# Editing an antibody against a mycobacterial DUF222 protein

The target is a DUF222 domain-containing protein from Mycobacteriaceae.

Target sequence: MKSMSRLARHAHPASPTYLLTDRLHRERTVRVTADEITATVSTWLAPLEVQTPLVDELCRSIQDGAWSQAHAIADMLSLDVTVAA

Starting antibody Fv, numbered sequentially along each chain: VH: EVQLLESGGGLVQPGGSLRLSCAASGFTFSNYAMSWVRQAPGKGLEWVSSINYSGTLTYYADSVKGRFTISRDNSKNTLYLQMNSLRAEDTAVYYCARGKPETPKDYGKLPVWGQGTTVTVSS VL: QAVLTQPASLSASPGASASLTCTLRSGISVGGKNIYWYQQKPGSPPQYLLRYYDDEYKQQGSGVPSRFSGSKDASANAGILLISGLQSEDEADYYCMIYQSYVMVFGGGTKLTVL

Computed backbone of the complex, before any changes:
Amino acid sequence: MKSMSRLARHAHPASPTYLLTDRLHRERTVRVTADEITATVSTWLAPLEVQTPLVDELCRSIQDGAWSQAHAIADMLSLDVTVAA
Amino acid sequence: EVQLLESGGGLVQPGGSLRLSCAASGFTFSNYAMSWVRQAPGKGLEWVSSINYSGTLTYYADSVKGRFTISRDNSKNTLYLQMNSLRAEDTAVYYCARGKPETPKDYGKLPVWGQGTTVTVSS
Amino acid sequence: QAVLTQPASLSASPGASASLTCTLRSGISVGGKNIYWYQQKPGSPPQYLLRYYDDEYKQQGSGVPSRFSGSKDASANAGILLISGLQSEDEADYYCMIYQSYVMVFGGGTKLTVL
Repeated sequence: MKSMSRLARHAHPASPTYLLTDRLHRERTVRVTADEITATVSTWLAPLEVQTPLVDELCRSIQDGAWSQAHAIADMLSLDVTVAA
Repeated sequence: EVQLLESGGGLVQPGGSLRLSCAASGFTFSNYAMSWVRQAPGKGLEWVSSINYSGTLTYYADSVKGRFTISRDNSKNTLYLQMNSLRAEDTAVYYCARGKPETPKDYGKLPVWGQGTTVTVSS
Repeated sequence: QAVLTQPASLSASPGASASLTCTLRSGISVGGKNIYWYQQKPGSPPQYLLRYYDDEYKQQGSGVPSRFSGSKDASANAGILLISGLQSEDEADYYCMIYQSYVMVFGGGTKLTVL
């Protein structure tokens, strides 16, 4: 079997990024990876005294590609989430 | 228009029991956690107990654990505090307080307290 | 160790300013908390004044004059209630409060005397 030369192959896609928008104050928008969602949202909710398992469920829904559920959870948390280009 | 009205206070001997009620009106009671806060004569404010919006989580100050039970009936917009094994140090004005909202949309709402009901534990 | 510490008393003159402190114990950062403030006059229930997290997240109670304001001193790990232009009716007990989960944690209160 001939060894393949190491051509410039497709690199694995970069980790997807998302745009999170805080609807409740200044329409704040940040770009995040999936791993950063929980910390970012938790930081936004701290001033409002909101602590909820929905934050982890949001992150899980996005990671699983369950966008109908992700948008429903985002609405409950007064957030927008979209896939970044 | 938002109101909390406590009732059920009175004079009771040590070891006795009382049940306090707090009638809520002017807001969606089932969207809010609720708390009992007391104030002994000449003393500061002391948190007693809290209950989440659905009644599934309850919290108690160490000084009342095992003796007091907080509950709510969302169909009647009413918060309760069952107080058993009462002691002289439980003598206080008891306030009903609307706690933190359970969603971000409600966090702009103001804290609401009742006028209080007096419990006196004395021989 | 008390979670919130307030000085027991404070005096200030009419027209001056009073700065009331509410210090959180080690292990709880003031930066992560809404600091709630209540005023209580003799014979009356406590009245909500305001809450302060930062300049973006703050709330004035209904009918509370703007001369009451909240802030924080991060180096002292403390919330601050500032009362400017002191009036005789500001003489009262002042309590701070924070939430730890569903628990309302009160400071011991400060008696403000205006003389």

Every structure and effect described here comes from computational prediction, not measurement.

## Around target Glu49 and His25

Q: Light-chain Tyr99, in CDR-L3, rests against target Glu49. Is Tyr99Phe a gain-of-affinity edit?

A: No, predicted affinity is about the same, so the starting design remains the template for further edits. Phe99 only grazes Glu49, and light-chain Tyr57 loses a hydrogen bond to target Arg28. The missing hydroxyl seems to matter little.

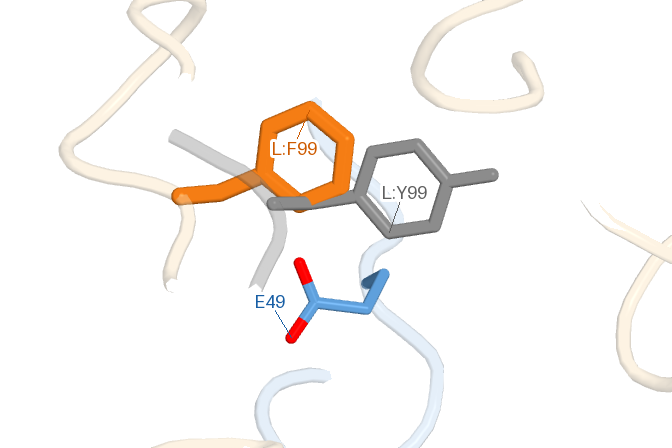
Light-chain Tyr99Phe beside target Glu49, with the old side chain gray, the new one orange and the target blue. Throughout, dashed lines are the polar contacts of just the one model drawn; the text counts only contacts that most of the models share.

Q: In CDR-H3, heavy-chain Lys100 hydrogen-bonds to the backbone of target Glu49, while Glu102 has no stable contact. Does heavy-chain Lys100Pro/Glu102Ser, with light-chain Tyr99Ser beside Glu49, improve complementarity?

A: No, predicted binding is far worse, and the template stays. The antibody cannot be placed reliably. Removing two partners of Glu49 at once may be responsible.

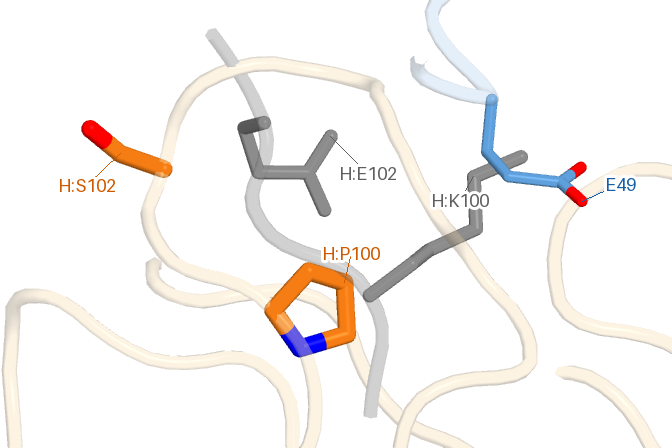
Heavy-chain Lys100Pro/Glu102Ser, overlaid on the template's pose near target Glu49.

Q: Heavy-chain Lys105 grazes target Ser78, light-chain Glu56 contacts target His25 and Arg26, and light-chain Tyr99 meets target Glu49. How does heavy-chain Lys105Leu with light-chain Glu56Asp/Tyr99Ser affect recognition?

A: Predicted recognition suffers badly, and the edits are dropped. No dependable pose emerges. Tyr99Ser has now appeared in two large losses, hinting that the ring matters, though neither trial isolates it.

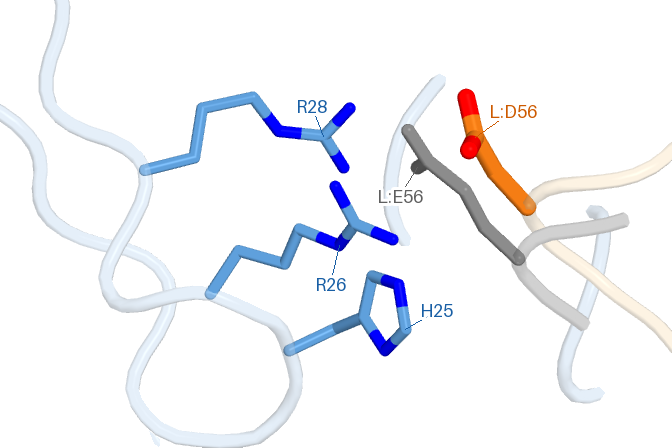
Light-chain Glu56Asp, overlaid on the template's pose near target His25, Arg26 and Arg28.

## CDR-H3 and the target's Glu49 to Thr52 loop

Q: Heavy-chain Pro101 has no consistent contact with the target. Does Pro101Arg raise affinity?

A: Yes, predicted affinity improves, and this becomes the template. Arg101 hydrogen-bonds to the backbone of target Leu48, pairs backbone to backbone with Glu49 and Gln51, and lies against Val50. Heavy-chain Tyr53 also reaches target Pro53. Proline lacks a backbone NH and restricts the chain, so replacing it plausibly lets the two loops pair.

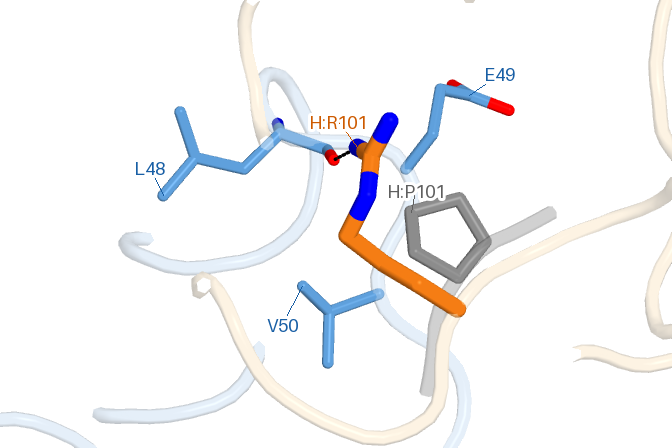
Heavy-chain Pro101Arg near target Leu48, Glu49 and Val50, with the old binder overlaid on the new pose.

Q: Heavy-chain Lys100 now touches target Glu49 and hydrogen-bonds to Gln51, while the backbone of heavy-chain Glu102 bonds to target Thr52. Does Lys100Pro/Glu102Ile improve the fit?

A: Yes, modelled binding improves, and both edits join the template. Pro100 still touches Glu49 and Gln51, without the hydrogen bond. Ile102 keeps its backbone bond and nestles against target Thr52 and Leu54, while light-chain Tyr36 gains a bond to Glu49. Proline may steady the loop as isoleucine adds nonpolar contact.

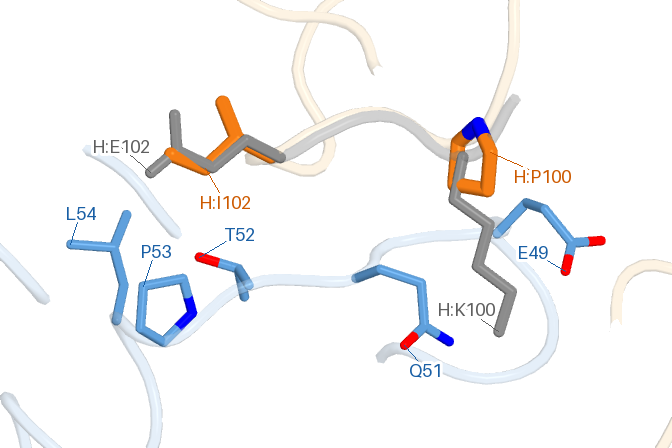
Heavy-chain Lys100Pro/Glu102Ile with target Glu49, Gln51, Thr52 and Leu54.

Q: Heavy-chain Ile102 lies against target Thr52 and Leu54, whereas heavy-chain Lys105 and light-chain Asp54 have no regular partners. What does heavy-chain Ile102Ser/Lys105Leu with light-chain Asp54Ser do to recognition?

A: Computed recognition falls sharply, so the template stands. Losing isoleucine's packing is a possible cause, but the pose is too uncertain to tell.

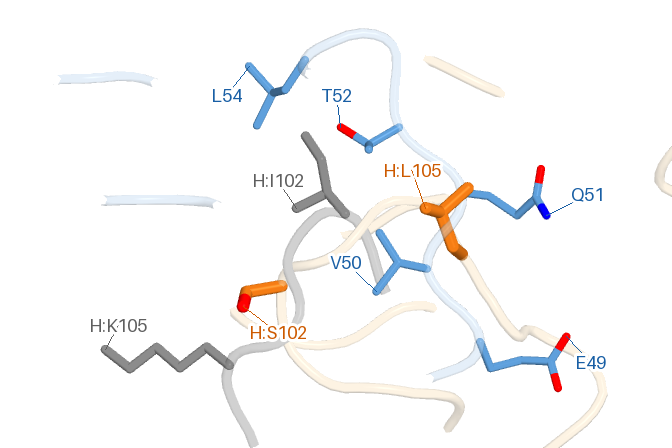
Heavy-chain Ile102Ser/Lys105Leu, overlaid on the template's pose near target Glu49 to Thr52 and Leu54.

Q: Heavy-chain Ile102 meets target Thr52 and Leu54, and heavy-chain Tyr107 meets target His25 and Leu48. Is Ile102Trp/Tyr107Trp a gain-of-affinity pair?

A: No, it reduces predicted affinity and is set aside. Trp102 touches target Leu54 and Met76 but holds Thr52 only through its backbone. Trp107 leaves His25 and bonds to the backbone of target Pro47. Heavy-chain Tyr53 and Pro100 also lose contacts, suggesting that the bulky rings shift the interface.

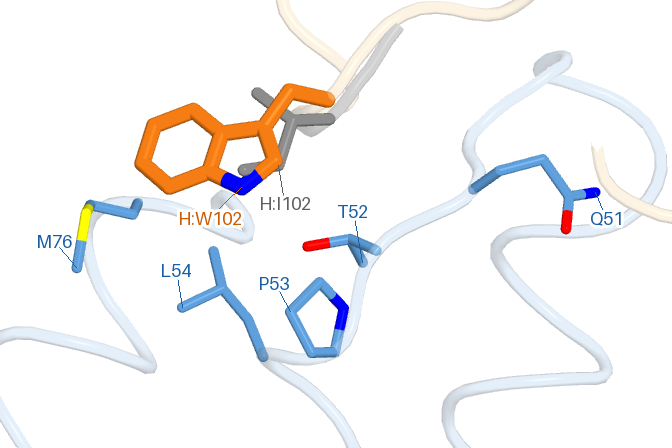
Heavy-chain Ile102Trp with target Thr52, Leu54 and Met76.

## CDR-H3 and CDR-L3, from target Gln51 to Ser78

Q: Heavy-chain Pro104 sits among target Leu24, Leu45, Val50 and Leu77, heavy-chain Leu110 has no stable contact, and light-chain Tyr102 touches target Gln51. Does heavy-chain Pro104Ala/Leu110Asp with light-chain Tyr102His improve complementarity?

A: Yes, predicted binding improves, and all three enter the template. Ala104 keeps Leu77 and hydrogen-bonds through its backbone to target Met76 and Ser78. Neighbouring heavy-chain Lys105 gains a salt bridge to target Asp75. His102 hydrogen-bonds to Gln51, while Asp110 finds no partner. Freeing another backbone NH may outweigh the lost hydrophobic contacts, although no single edit can take the credit.

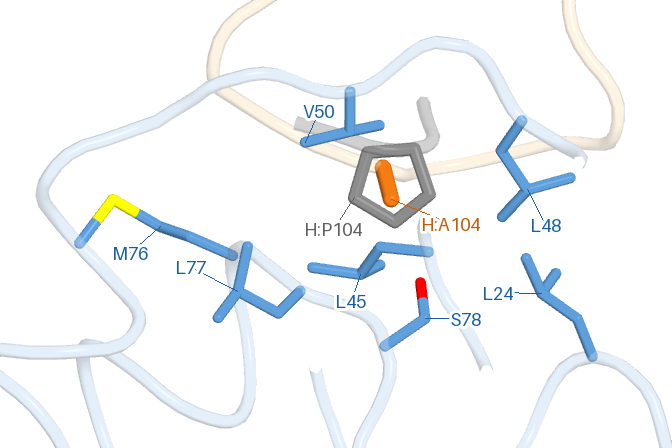
Heavy-chain Pro104Ala with target Leu24, Leu45, Val50 and Met76 to Ser78.

Q: Heavy-chain Ile102 leans on target Thr52, and light-chain Met104 makes no lasting contact. How does recognition respond to heavy-chain Ile102Ser with light-chain Met104Trp?

A: Predicted recognition suffers greatly, and neither edit is kept. Ser102 retains the backbone bond to Thr52 but loses the packing, and heavy-chain Tyr107 lets go of target His25. Trp104 does not engage the target, though its bulk could disturb the loops indirectly.

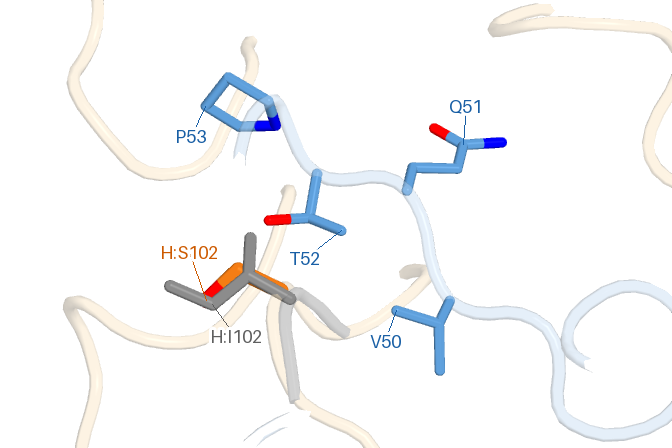
Heavy-chain Ile102Ser with target Val50 to Pro53.

Q: Heavy-chain Arg101 runs along target Leu48 to Gln51. Does Arg101Tyr increase affinity?

A: No, predicted affinity drops steeply, so arginine stays. Tyr101 keeps only the backbone pairing with Gln51, and heavy-chain Ala104 and Lys105 lose contacts too. A backbone NH alone seems insufficient here: arginine's slender, flexible side chain probably fits where a ring cannot.

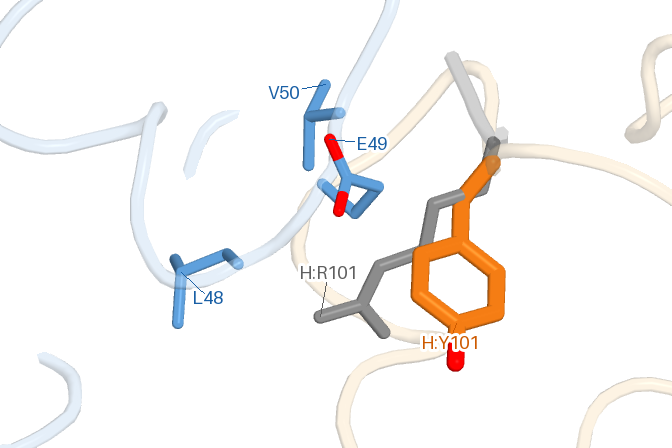
Heavy-chain Arg101Tyr with target Leu48, Glu49 and Val50.

Q: Heavy-chain Lys105 forms a salt bridge and a hydrogen bond with target Asp75, and touches Met76. Does Lys105Leu improve the fit?

A: No, modelled binding is essentially unchanged, and the template keeps lysine. Leu105 stays against Met76 but loses both links to Asp75. These apparently add little, perhaps because water competes for the charges. This also makes Lys105Leu a less likely cause of the earlier losses that included it.

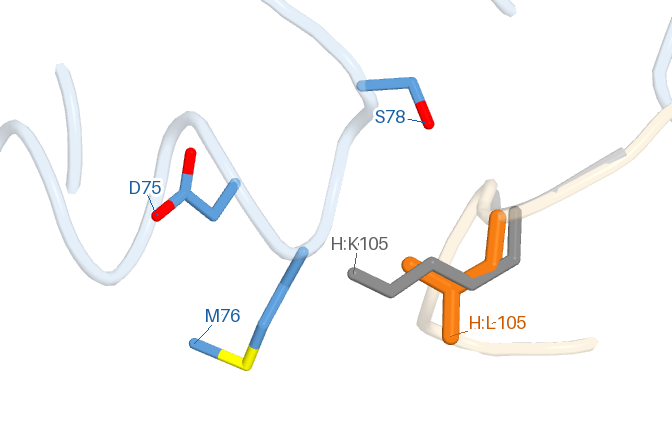
Heavy-chain Lys105Leu with target Asp75, Met76 and Ser78.

## Where both chains meet target His25 and Glu49

Q: Heavy-chain Tyr107 and light-chain Glu56 both hydrogen-bond to target His25, and Glu56 forms a salt bridge with target Arg28. How does heavy-chain Tyr107Leu with light-chain Glu56Met affect recognition?

A: Predicted recognition looks much the same, and the template is retained. Leu107 has no persistent contact, while Met56 simply rests on His25. These polar links appear dispensable.

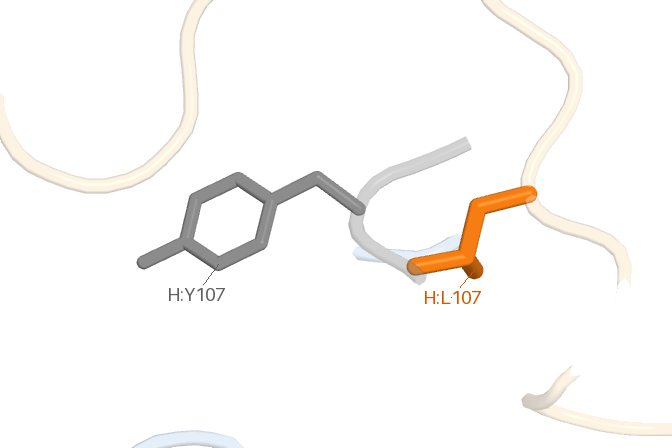
Heavy-chain Tyr107Leu, with the old binder overlaid on the new pose and no target residue near enough to draw.

Q: Heavy-chain Pro100 sits against target Glu49 and Gln51. Is the reversal Pro100Lys a gain-of-affinity edit?

A: No, it lowers predicted affinity, so proline remains. Lys100 adds a salt bridge to Glu49 and a hydrogen bond to Gln51, yet heavy-chain Lys105 and Tyr107 lose hydrogen bonds. This single edit isolates a benefit of proline, which probably lies in shaping the loop.

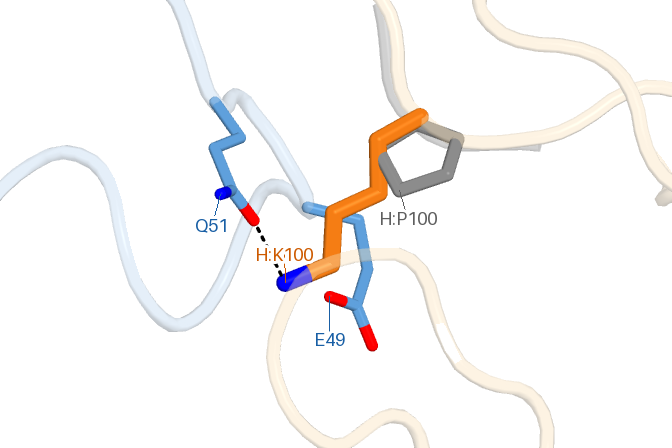
Heavy-chain Pro100Lys with target Glu49 and Gln51.

Q: Heavy-chain Asp106 skims target Leu24 and Leu48, and light-chain Tyr36, in CDR-L1, hydrogen-bonds to target Glu49. Does heavy-chain Asp106Met with light-chain Tyr36Arg improve complementarity?

A: No, computed binding worsens, and the pair is dropped. Met106 only brushes Leu24. Arg36 forms a salt bridge with Glu49, but heavy-chain Arg101 loses its bonds to target Leu48 and Glu49. The new charge pair may come at the expense of loop pairing.

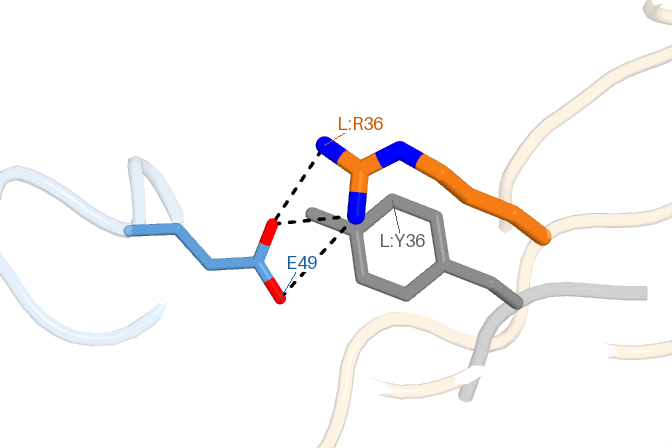
Light-chain Tyr36Arg with target Glu49.

## The middle of CDR-H3 and the surrounding loops

Q: Heavy-chain Ala104 touches target Leu77 and bonds through its backbone to Met76 and Ser78. What does Ala104Val do to recognition?

A: Predicted recognition suffers, so alanine stays. Val104 keeps the Met76 bond and touches target Leu48, Leu77 and Ser78, but the Ser78 bond disappears and heavy-chain Lys105 loses its hold on target Asp75 and Met76. The branched side chain may prevent the loop from lying close.

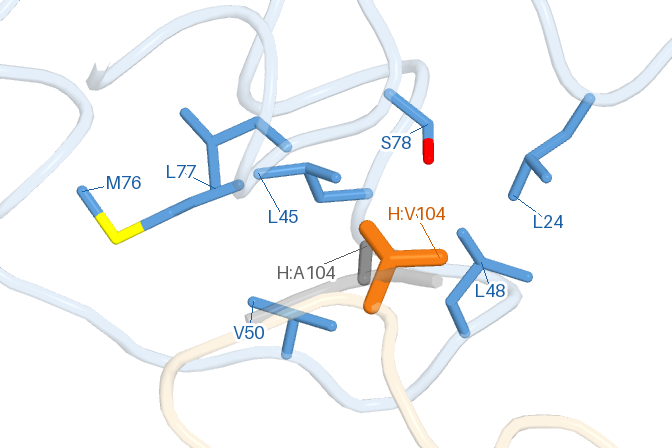
Heavy-chain Ala104Val with target Leu48, Met76, Leu77 and Ser78.

Q: Heavy-chain Ile102 holds target Thr52, and light-chain Tyr99 flanks target Glu49. Does heavy-chain Ile102Ser with light-chain Tyr99Arg raise affinity?

A: No, predicted affinity is far lower, and the template stands. Arg99 makes a salt bridge with Glu49, but Ser102 loses its backbone bond and hardly reaches the target loop. Every trial with serine here has fared far worse, suggesting that the packing matters, although other edits always accompany it.

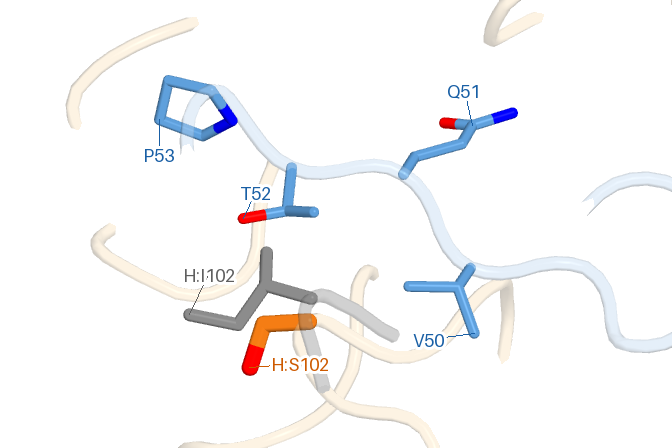
Heavy-chain Ile102Ser beside target Val50, Gln51, Thr52 and Pro53.

Q: Heavy-chain Pro100 touches target Glu49 and Gln51, while heavy-chain Ile102 and Ala104 make backbone bonds to target Thr52 and Met76, respectively. Does Pro100Arg/Ile102Pro/Ala104Pro improve the fit?

A: No, modelled binding is much worse, and none is kept. Arg100 forms a salt bridge with Glu49, and Pro104 returns to the hydrophobic patch around target Leu24 and Leu45. However, positions 102 and 104 lose their backbone bonds, and heavy-chain Arg101 loses bonds too. The prolines probably interrupt the pairing, since neither can donate a hydrogen bond.

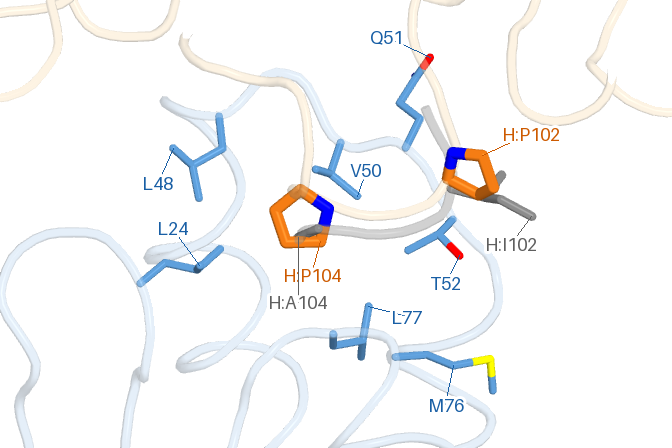
Heavy-chain Ile102Pro/Ala104Pro with target Leu24, Val50, Thr52, Met76 and Leu77.

Q: Heavy-chain Tyr53, in CDR-H2, rests on target Pro53, and light-chain Tyr36 bonds to target Glu49. Light-chain Tyr57, in CDR-L2, bonds to target His25 and Arg28 and covers Pro47 and Leu48. How does heavy-chain Tyr53Asp with light-chain Tyr36Met/Tyr57Ser affect recognition?

A: Predicted recognition suffers severely, and the template stays. No trustworthy pose remains. Stripping out three rings probably removes too much contact surface, but their separate contributions are unknown.

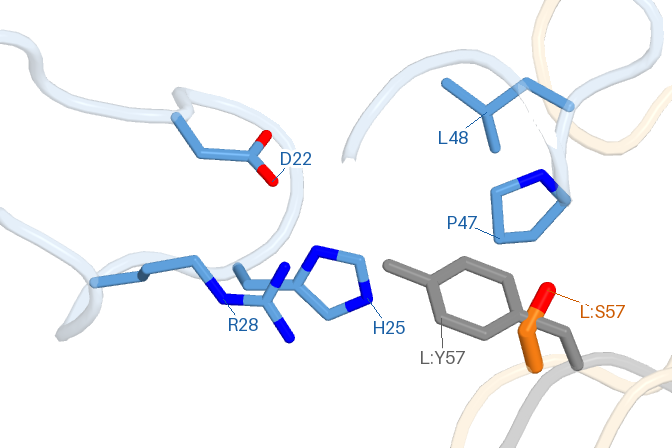
Light-chain Tyr57Ser, overlaid on the template's pose near target His25, Arg28, Pro47 and Leu48.

## The whole interface

The best design carries heavy-chain Lys100Pro/Pro101Arg/Glu102Ile/Pro104Ala/Leu110Asp and light-chain Tyr102His. Its predicted binding is far better than the starting design's, and its interface is modelled with confidence.

Best design: VH: EVQLLESGGGLVQPGGSLRLSCAASGFTFSNYAMSWVRQAPGKGLEWVSSINYSGTLTYYADSVKGRFTISRDNSKNTLYLQMNSLRAEDTAVYYCARGPRITAKDYGKDPVWGQGTTVTVSS VL: QAVLTQPASLSASPGASASLTCTLRSGISVGGKNIYWYQQKPGSPPQYLLRYYDDEYKQQGSGVPSRFSGSKDASANAGILLISGLQSEDEADYYCMIYQSHVMVFGGGTKLTVL

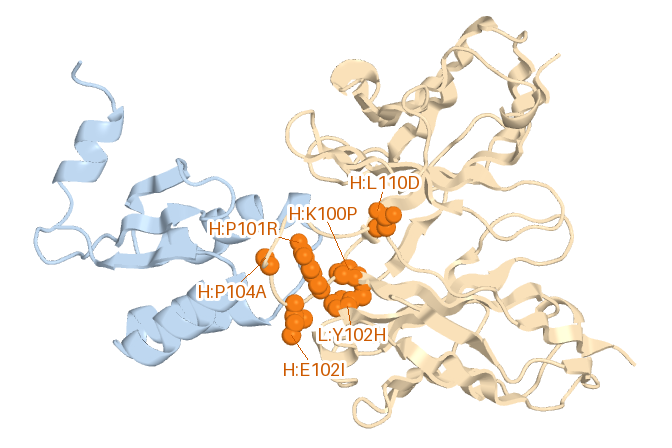
The final complex, with the target pale blue, the binder pale orange and side chains that differ from the start as orange spheres.

The predictions favor a CDR-H3 whose backbone can hydrogen-bond along target Glu49 to Thr52 and Met76 to Ser78. On the heavy chain, that means proline at 100, arginine at 101, probably a medium-sized hydrophobic residue such as isoleucine at 102, and a small one such as alanine at 104.

Around this core, the favored design meets target Glu49 with neutral light-chain Asn34, Tyr36 and a ring at 99, and target Gln51 with light-chain His102. Light-chain Tyr53 and Tyr57 cover target Pro47, and heavy-chain Tyr53 covers target Pro53, though none of these three is tested alone. Heavy-chain 105 and 107 and light-chain 56 look more tolerant.

The predictions argue against proline or tyrosine at heavy-chain 101 and valine at 104. Combined edits also caution against serine, proline or tryptophan at heavy-chain 102, and against removing several interface tyrosines together. Added positive charge beside target Glu49 is no shortcut: every trial that creates a salt bridge there lowers predicted binding.